Interviewer: The target is the bacterial lipopolysaccharide transport protein LptA: MNAENMKKEVHFLGNVMIKQANNWLHGDKVIVYFDENNATNKYEAIGKVTFEFKKEKSFYKGSANKVTYFPVKSQYILTGKAVIDDQVNKRHVNGDEIVFDMLTGNANVKGSRKKPVKFIFDMENAK

The starting design is a 63-residue minibinder: MPLDFEIYLEPPDGGRRIEIEKGNSVYRLRAPPGMSASEVVRRYLESVDDPEAFRRFLEELQQ

Where do the two meet?

Designer: Mostly along the target's strands. The binder's first strand pairs with the stretch from target N15 to K19, and its second with the stretch from K7 to L13. A binder helix covers target V10, F12 and F34. All structures and outcomes here are computed predictions, with no laboratory measurement behind them. Each mutant is made from the best design so far, the template, and compared with it.

Interviewer: What happens with E19S? Binder E19, in the second strand, pairs through its backbone with target H11 and rests against H11 and L13.

Designer: It is a large predicted loss. The model cannot place this mutant reliably, so there are no new contacts to read. Serine may be too short to cover those target side chains.

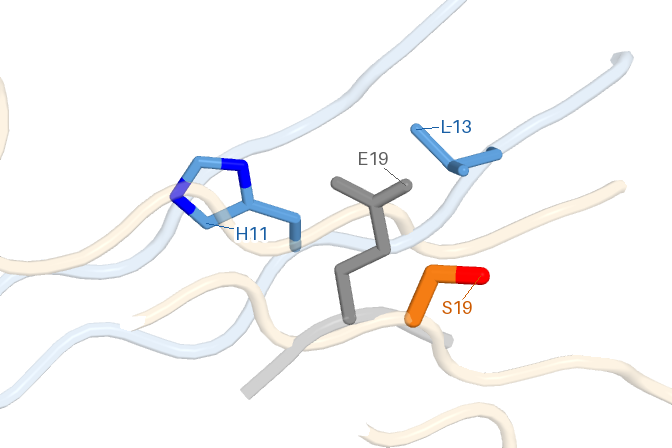
E19S laid onto the earlier design's pose near target H11 and L13, with the old side chain gray, the new one orange and target residues blue. In every panel, a dashed line is a polar contact in that particular model; the text goes by what most predictions agree on, which may be fewer bonds.

Interviewer: And E6Q? Binder E6, in the first strand, makes backbone hydrogen bonding with target K19.

Designer: The calculation strongly disfavors it, and again no trustworthy pose emerges. The swap removes a charge, but the old contact is through the backbone, so it doesn't explain the result.

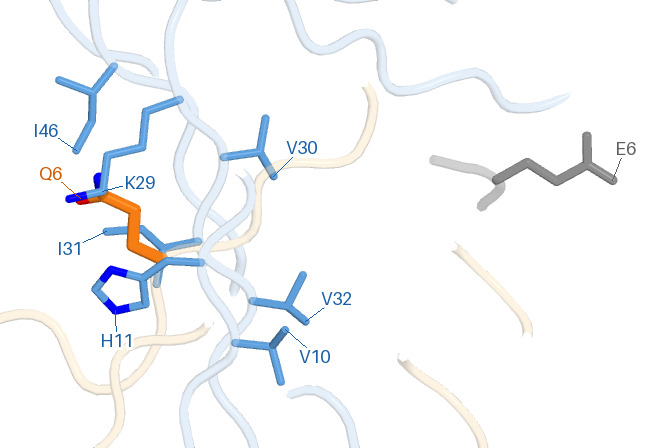
E6Q laid onto the earlier design's pose, with target residues including V10, H11, I31 and V32.

Interviewer: Next door, binder I7 leans on target F12. How does I7M fare?

Designer: It is predicted to be neutral. Methionine only grazes target M17 and I18, which suggests the isoleucine's contact with F12 is dispensable. The starting design remains the template.

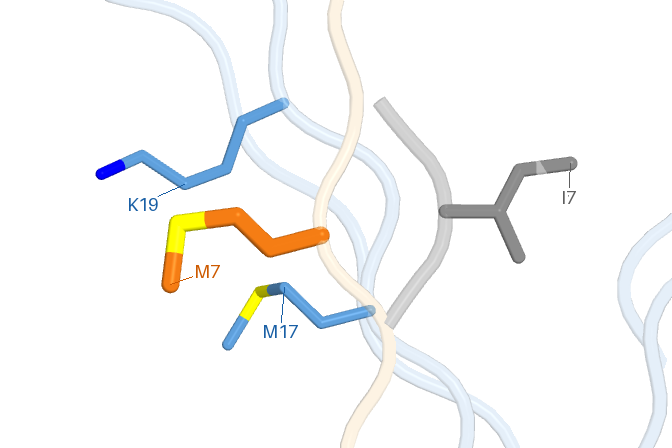
I7M with the old binder laid onto the new pose, beside target M17 and K19.

Interviewer: In the helix, binder L45 lies against target F34 and N38. What about L45N?

Designer: That is a predicted loss. Asparagine keeps both neighbors and hydrogen-bonds to the N38 backbone. Elsewhere, binder F5 trades target V32 for Y69, and binder D4 loses its bond to the target Q20 backbone. A short polar side chain may cover the F34 ring less well.

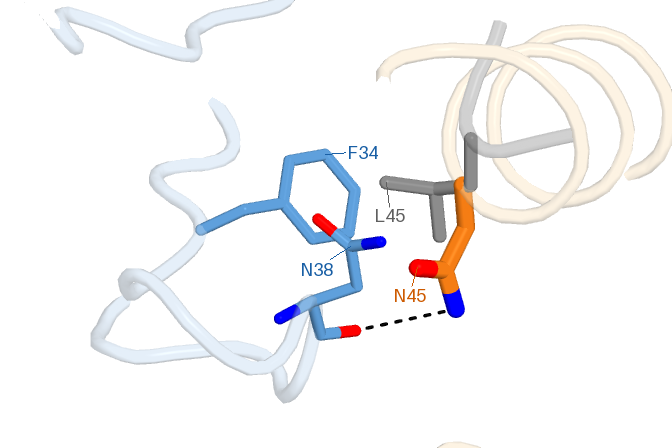
L45N beside target F34 and N38.

Interviewer: And L45R, replacing the same leucine?

Designer: It is favored by the calculation and becomes the template. Arginine also lies against target F34 and N38, and binder E21 gains a hydrogen bond to target H11. Binder D4 and F5 change just as with asparagine, so they can't account for the difference. Plausibly, arginine's long aliphatic stem covers the ring as leucine does, while its tip suits the polar loop beyond.

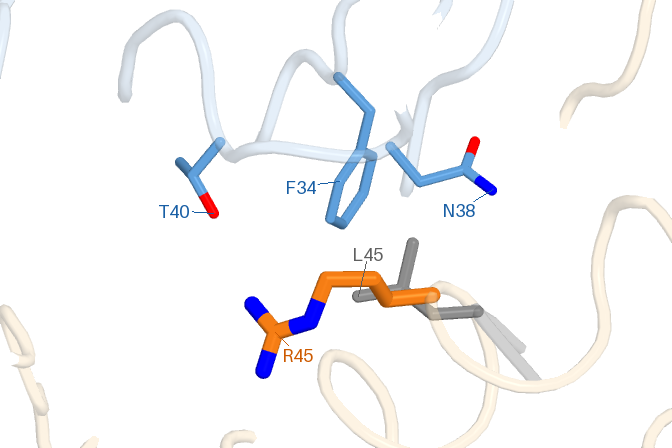
L45R with target F34, N38 and T40.

Interviewer: Binder D49, in a loop, forms a salt bridge with target K8 and a hydrogen bond to N38. What does D49P do?

Designer: The predicted loss is large. Both interactions vanish, and proline merely brushes N38. The acid probably anchors this end of the helix, though proline's rigid backbone could also be to blame.

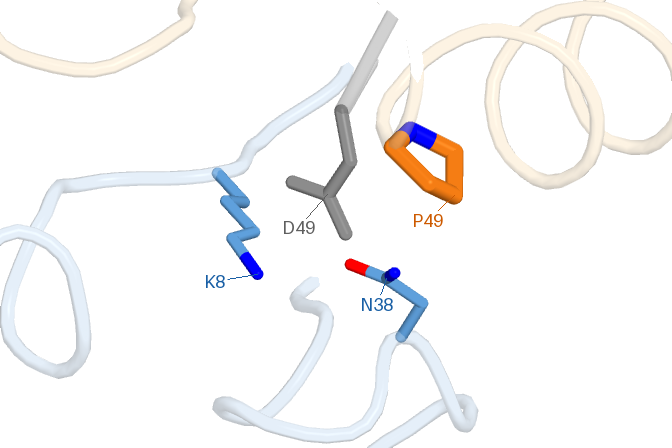
D49P near target K8 and N38.

Interviewer: How about L3R? Binder L3 sits in a loop, in faint contact with target Q20.

Designer: The prediction is essentially unchanged. Arginine is just as distant from Q20, and binder E10 picks up target M17. The position seems too peripheral to matter much, and the template keeps leucine.

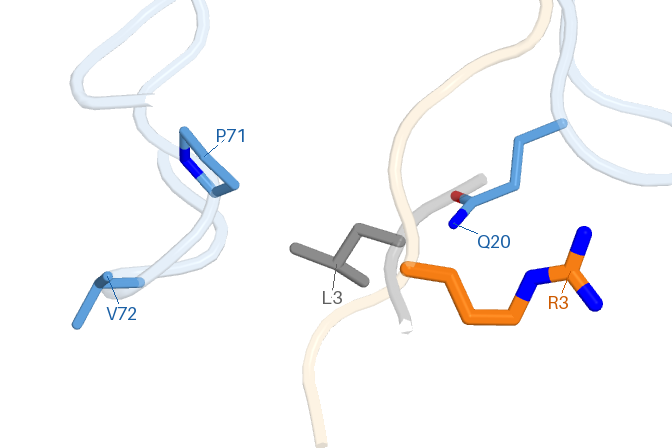
L3R with target Q20, P71 and V72.

Interviewer: Binder E21, in the second strand, has a salt bridge to target K7 and the hydrogen bond to H11. It also pairs with the backbone of target E9, close to that residue's negative charge. What comes of E21V?

Designer: A predicted gain, so the template now carries L45R+E21V. Valine gives up the salt bridge and the H11 bond, but keeps the backbone pairing and nestles against K7 and E9. Relief of repulsion from E9 and valine's preference for strands may together outweigh what is lost.

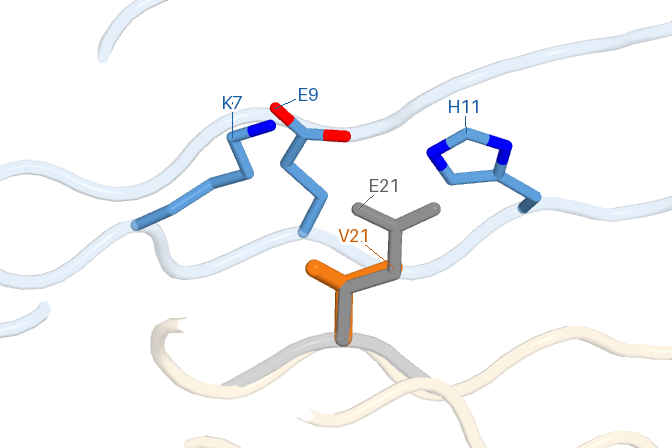
E21V among target K7, E9 and H11.

Interviewer: Binder F5, in a loop, now touches target I18, Q20 and Y69. What about F5A?

Designer: It is predicted to be neutral. Alanine only skims target I18, K19 and Q20, so the ring apparently contributes less than its contacts suggest.

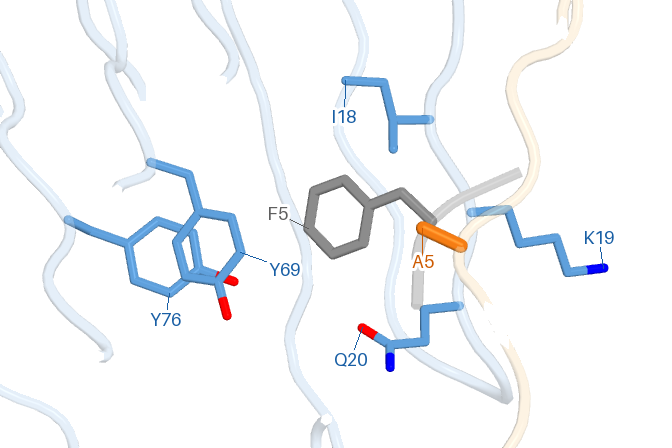
F5A with target I18, K19, Q20, Y69 and Y76.

Interviewer: Back at binder E6, paired with target K19, how does E6A do?

Designer: The calculation is indifferent. Alanine preserves the backbone pairing, so this template appears not to need the charge. Lost charge is therefore a doubtful explanation for E6Q, although that swap was made on the starting design.

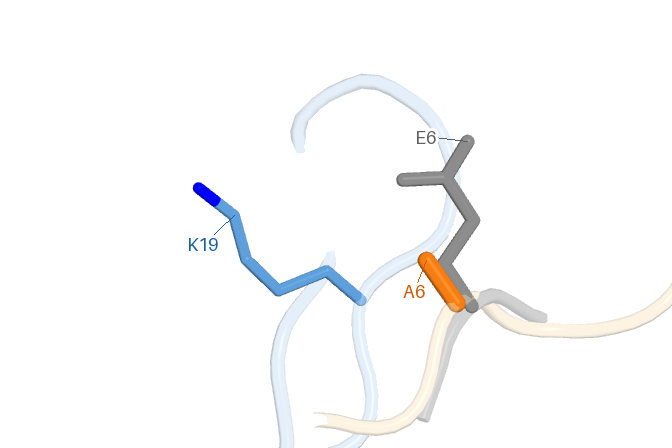
E6A beside target K19.

Interviewer: In the helix, binder V41 contacts target F12 and F34. And V41Y?

Designer: Neither a predicted gain nor a loss. Tyrosine keeps F34, exchanges F12 for target V32 and hydrogen-bonds to target T40, while binder F5 leaves target Y69. There seems to be room for a ring, with the changes roughly cancelling.

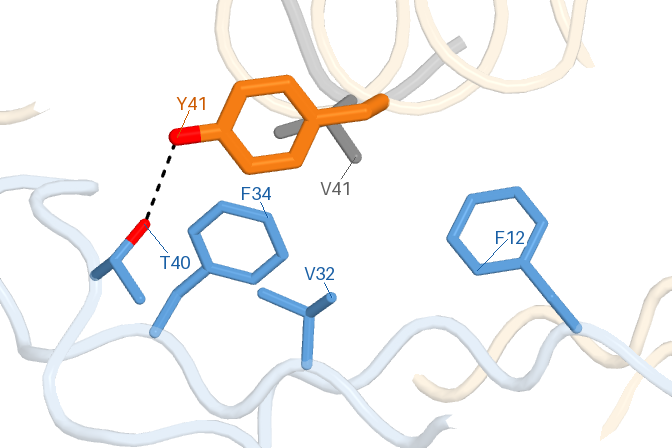
V41Y with target F12, V32, F34 and T40.

Interviewer: What does E6P do at the position that pairs with target K19?

Designer: It is predicted to be neutral. The pairing survives, presumably through proline's carbonyl, since it has no amide hydrogen. Its ring meets target K19 and Q20, and binder D4 gains a hydrogen bond to target Y43, without apparent benefit.

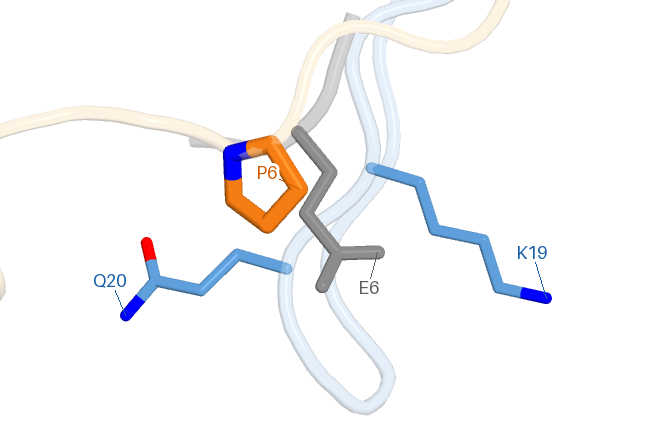
E6P beside target K19 and Q20.

Interviewer: And E6W, replacing that same glutamate?

Designer: Again the prediction hardly moves. Tryptophan loses the K19 pairing and only glances off target M17 and I18, and binder F5 loses target Y69. This end of the strand looks tolerant in the current template, which leaves E6Q unexplained.

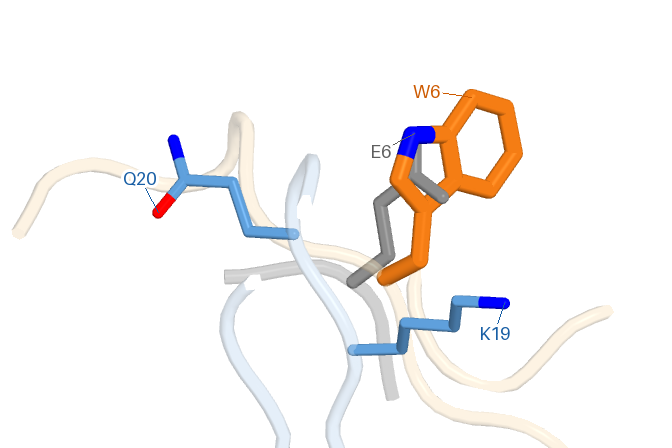
E6W near target K19 and Q20.

Interviewer: Binder E19 still pairs with target H11 and covers H11 and L13. How does E19A fare?

Designer: It is predicted to be strongly deleterious. The binder adopts a different pose, with alanine against target F12. Since serine also fares badly, a longer side chain probably helps hold the strand in place. These swaps can't separate length from charge.

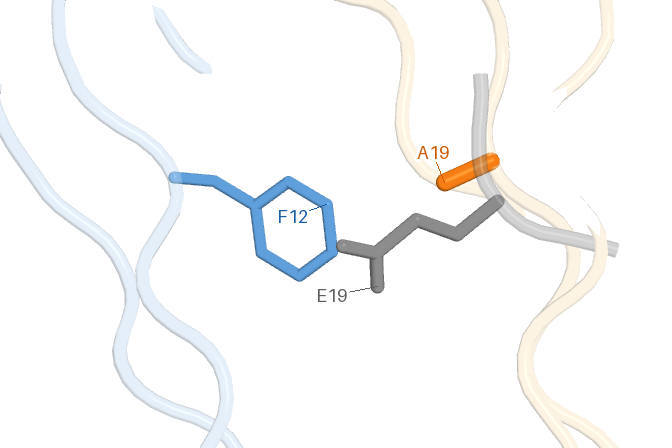
E19A with the old binder laid onto the new pose, beside target F12.

Interviewer: What about I7S, at the binder isoleucine that leans on target F12?

Designer: The calculation shows no real preference. Serine makes no lasting contact, binder E6 and Y8 lose their pairing with target K19 and M17, and binder F5 loses target Q20. As with methionine, the inference is that little depends on this part of the first strand.

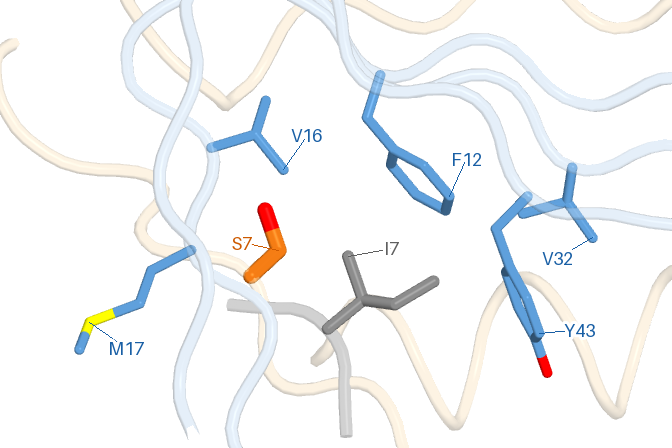
I7S with target F12, V16, M17, V32 and Y43.

Interviewer: Binder E10, just past that strand, touches target N15 and pairs with its backbone. And E10Q?

Designer: It is predicted to be neutral. Glutamine keeps those contacts and also touches target M17, so the charge seems unimportant here.

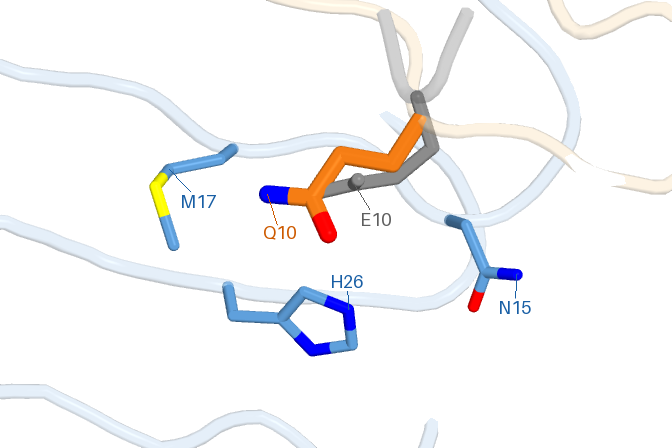
E10Q with target N15, M17 and H26.

Interviewer: Binder Y8 pairs with the backbone of target M17 and rests against K19. What does Y8L do?

Designer: There is no appreciable predicted change. Leucine lies against M17 but loses the pairing and the K19 contact, another sign that this strand has some slack. The template keeps tyrosine.

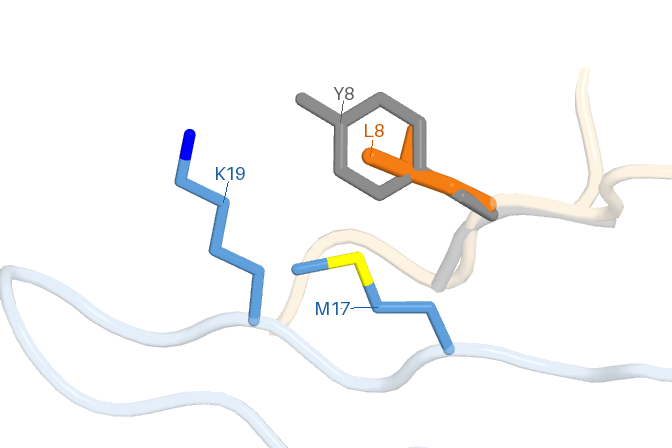
Y8L beside target M17 and K19.

Interviewer: Which design comes out best overall?

Designer: The one carrying L45R+E21V, a large predicted gain over the start: MPLDFEIYLEPPDGGRRIEIVKGNSVYRLRAPPGMSASEVVRRYRESVDDPEAFRRFLEELQQ

Its interface is modelled with confidence. In this complex, binder R45 also hydrogen-bonds to target T40 and the backbone of target N38.

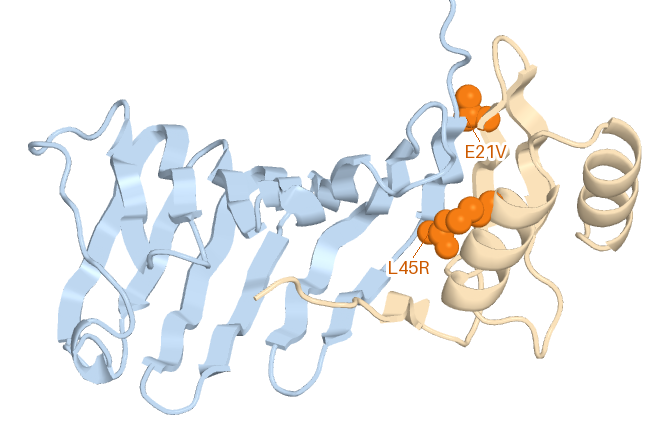
The whole final complex, with the target pale blue, the binder pale orange and side chains that differ from the start as orange spheres.

Interviewer: So what does this target want from a binder?

Designer: The predictions favor a strand paired along target K7 to L13, backed by a helix over F34. On that strand, they favor glutamate over small residues at binder position 19, across target H11 and L13. At binder 21, beside target E9, they prefer uncharged, branched valine to an acid. At binder 45 they favor a long side chain with a polar tip, arginine, over leucine and especially short asparagine. At binder 49, facing target K8 and N38, they favor keeping aspartate and avoiding proline.

Binder L9, I18, A37 and Y44 supply nonpolar cover around target V10 and F12, though no swap tests them. Binder positions 3, 5, 7, 8, 10 and 41 tolerate the individual swaps tried, as does 6 apart from glutamine in the starting design, but new contacts at these positions bring no predicted gain.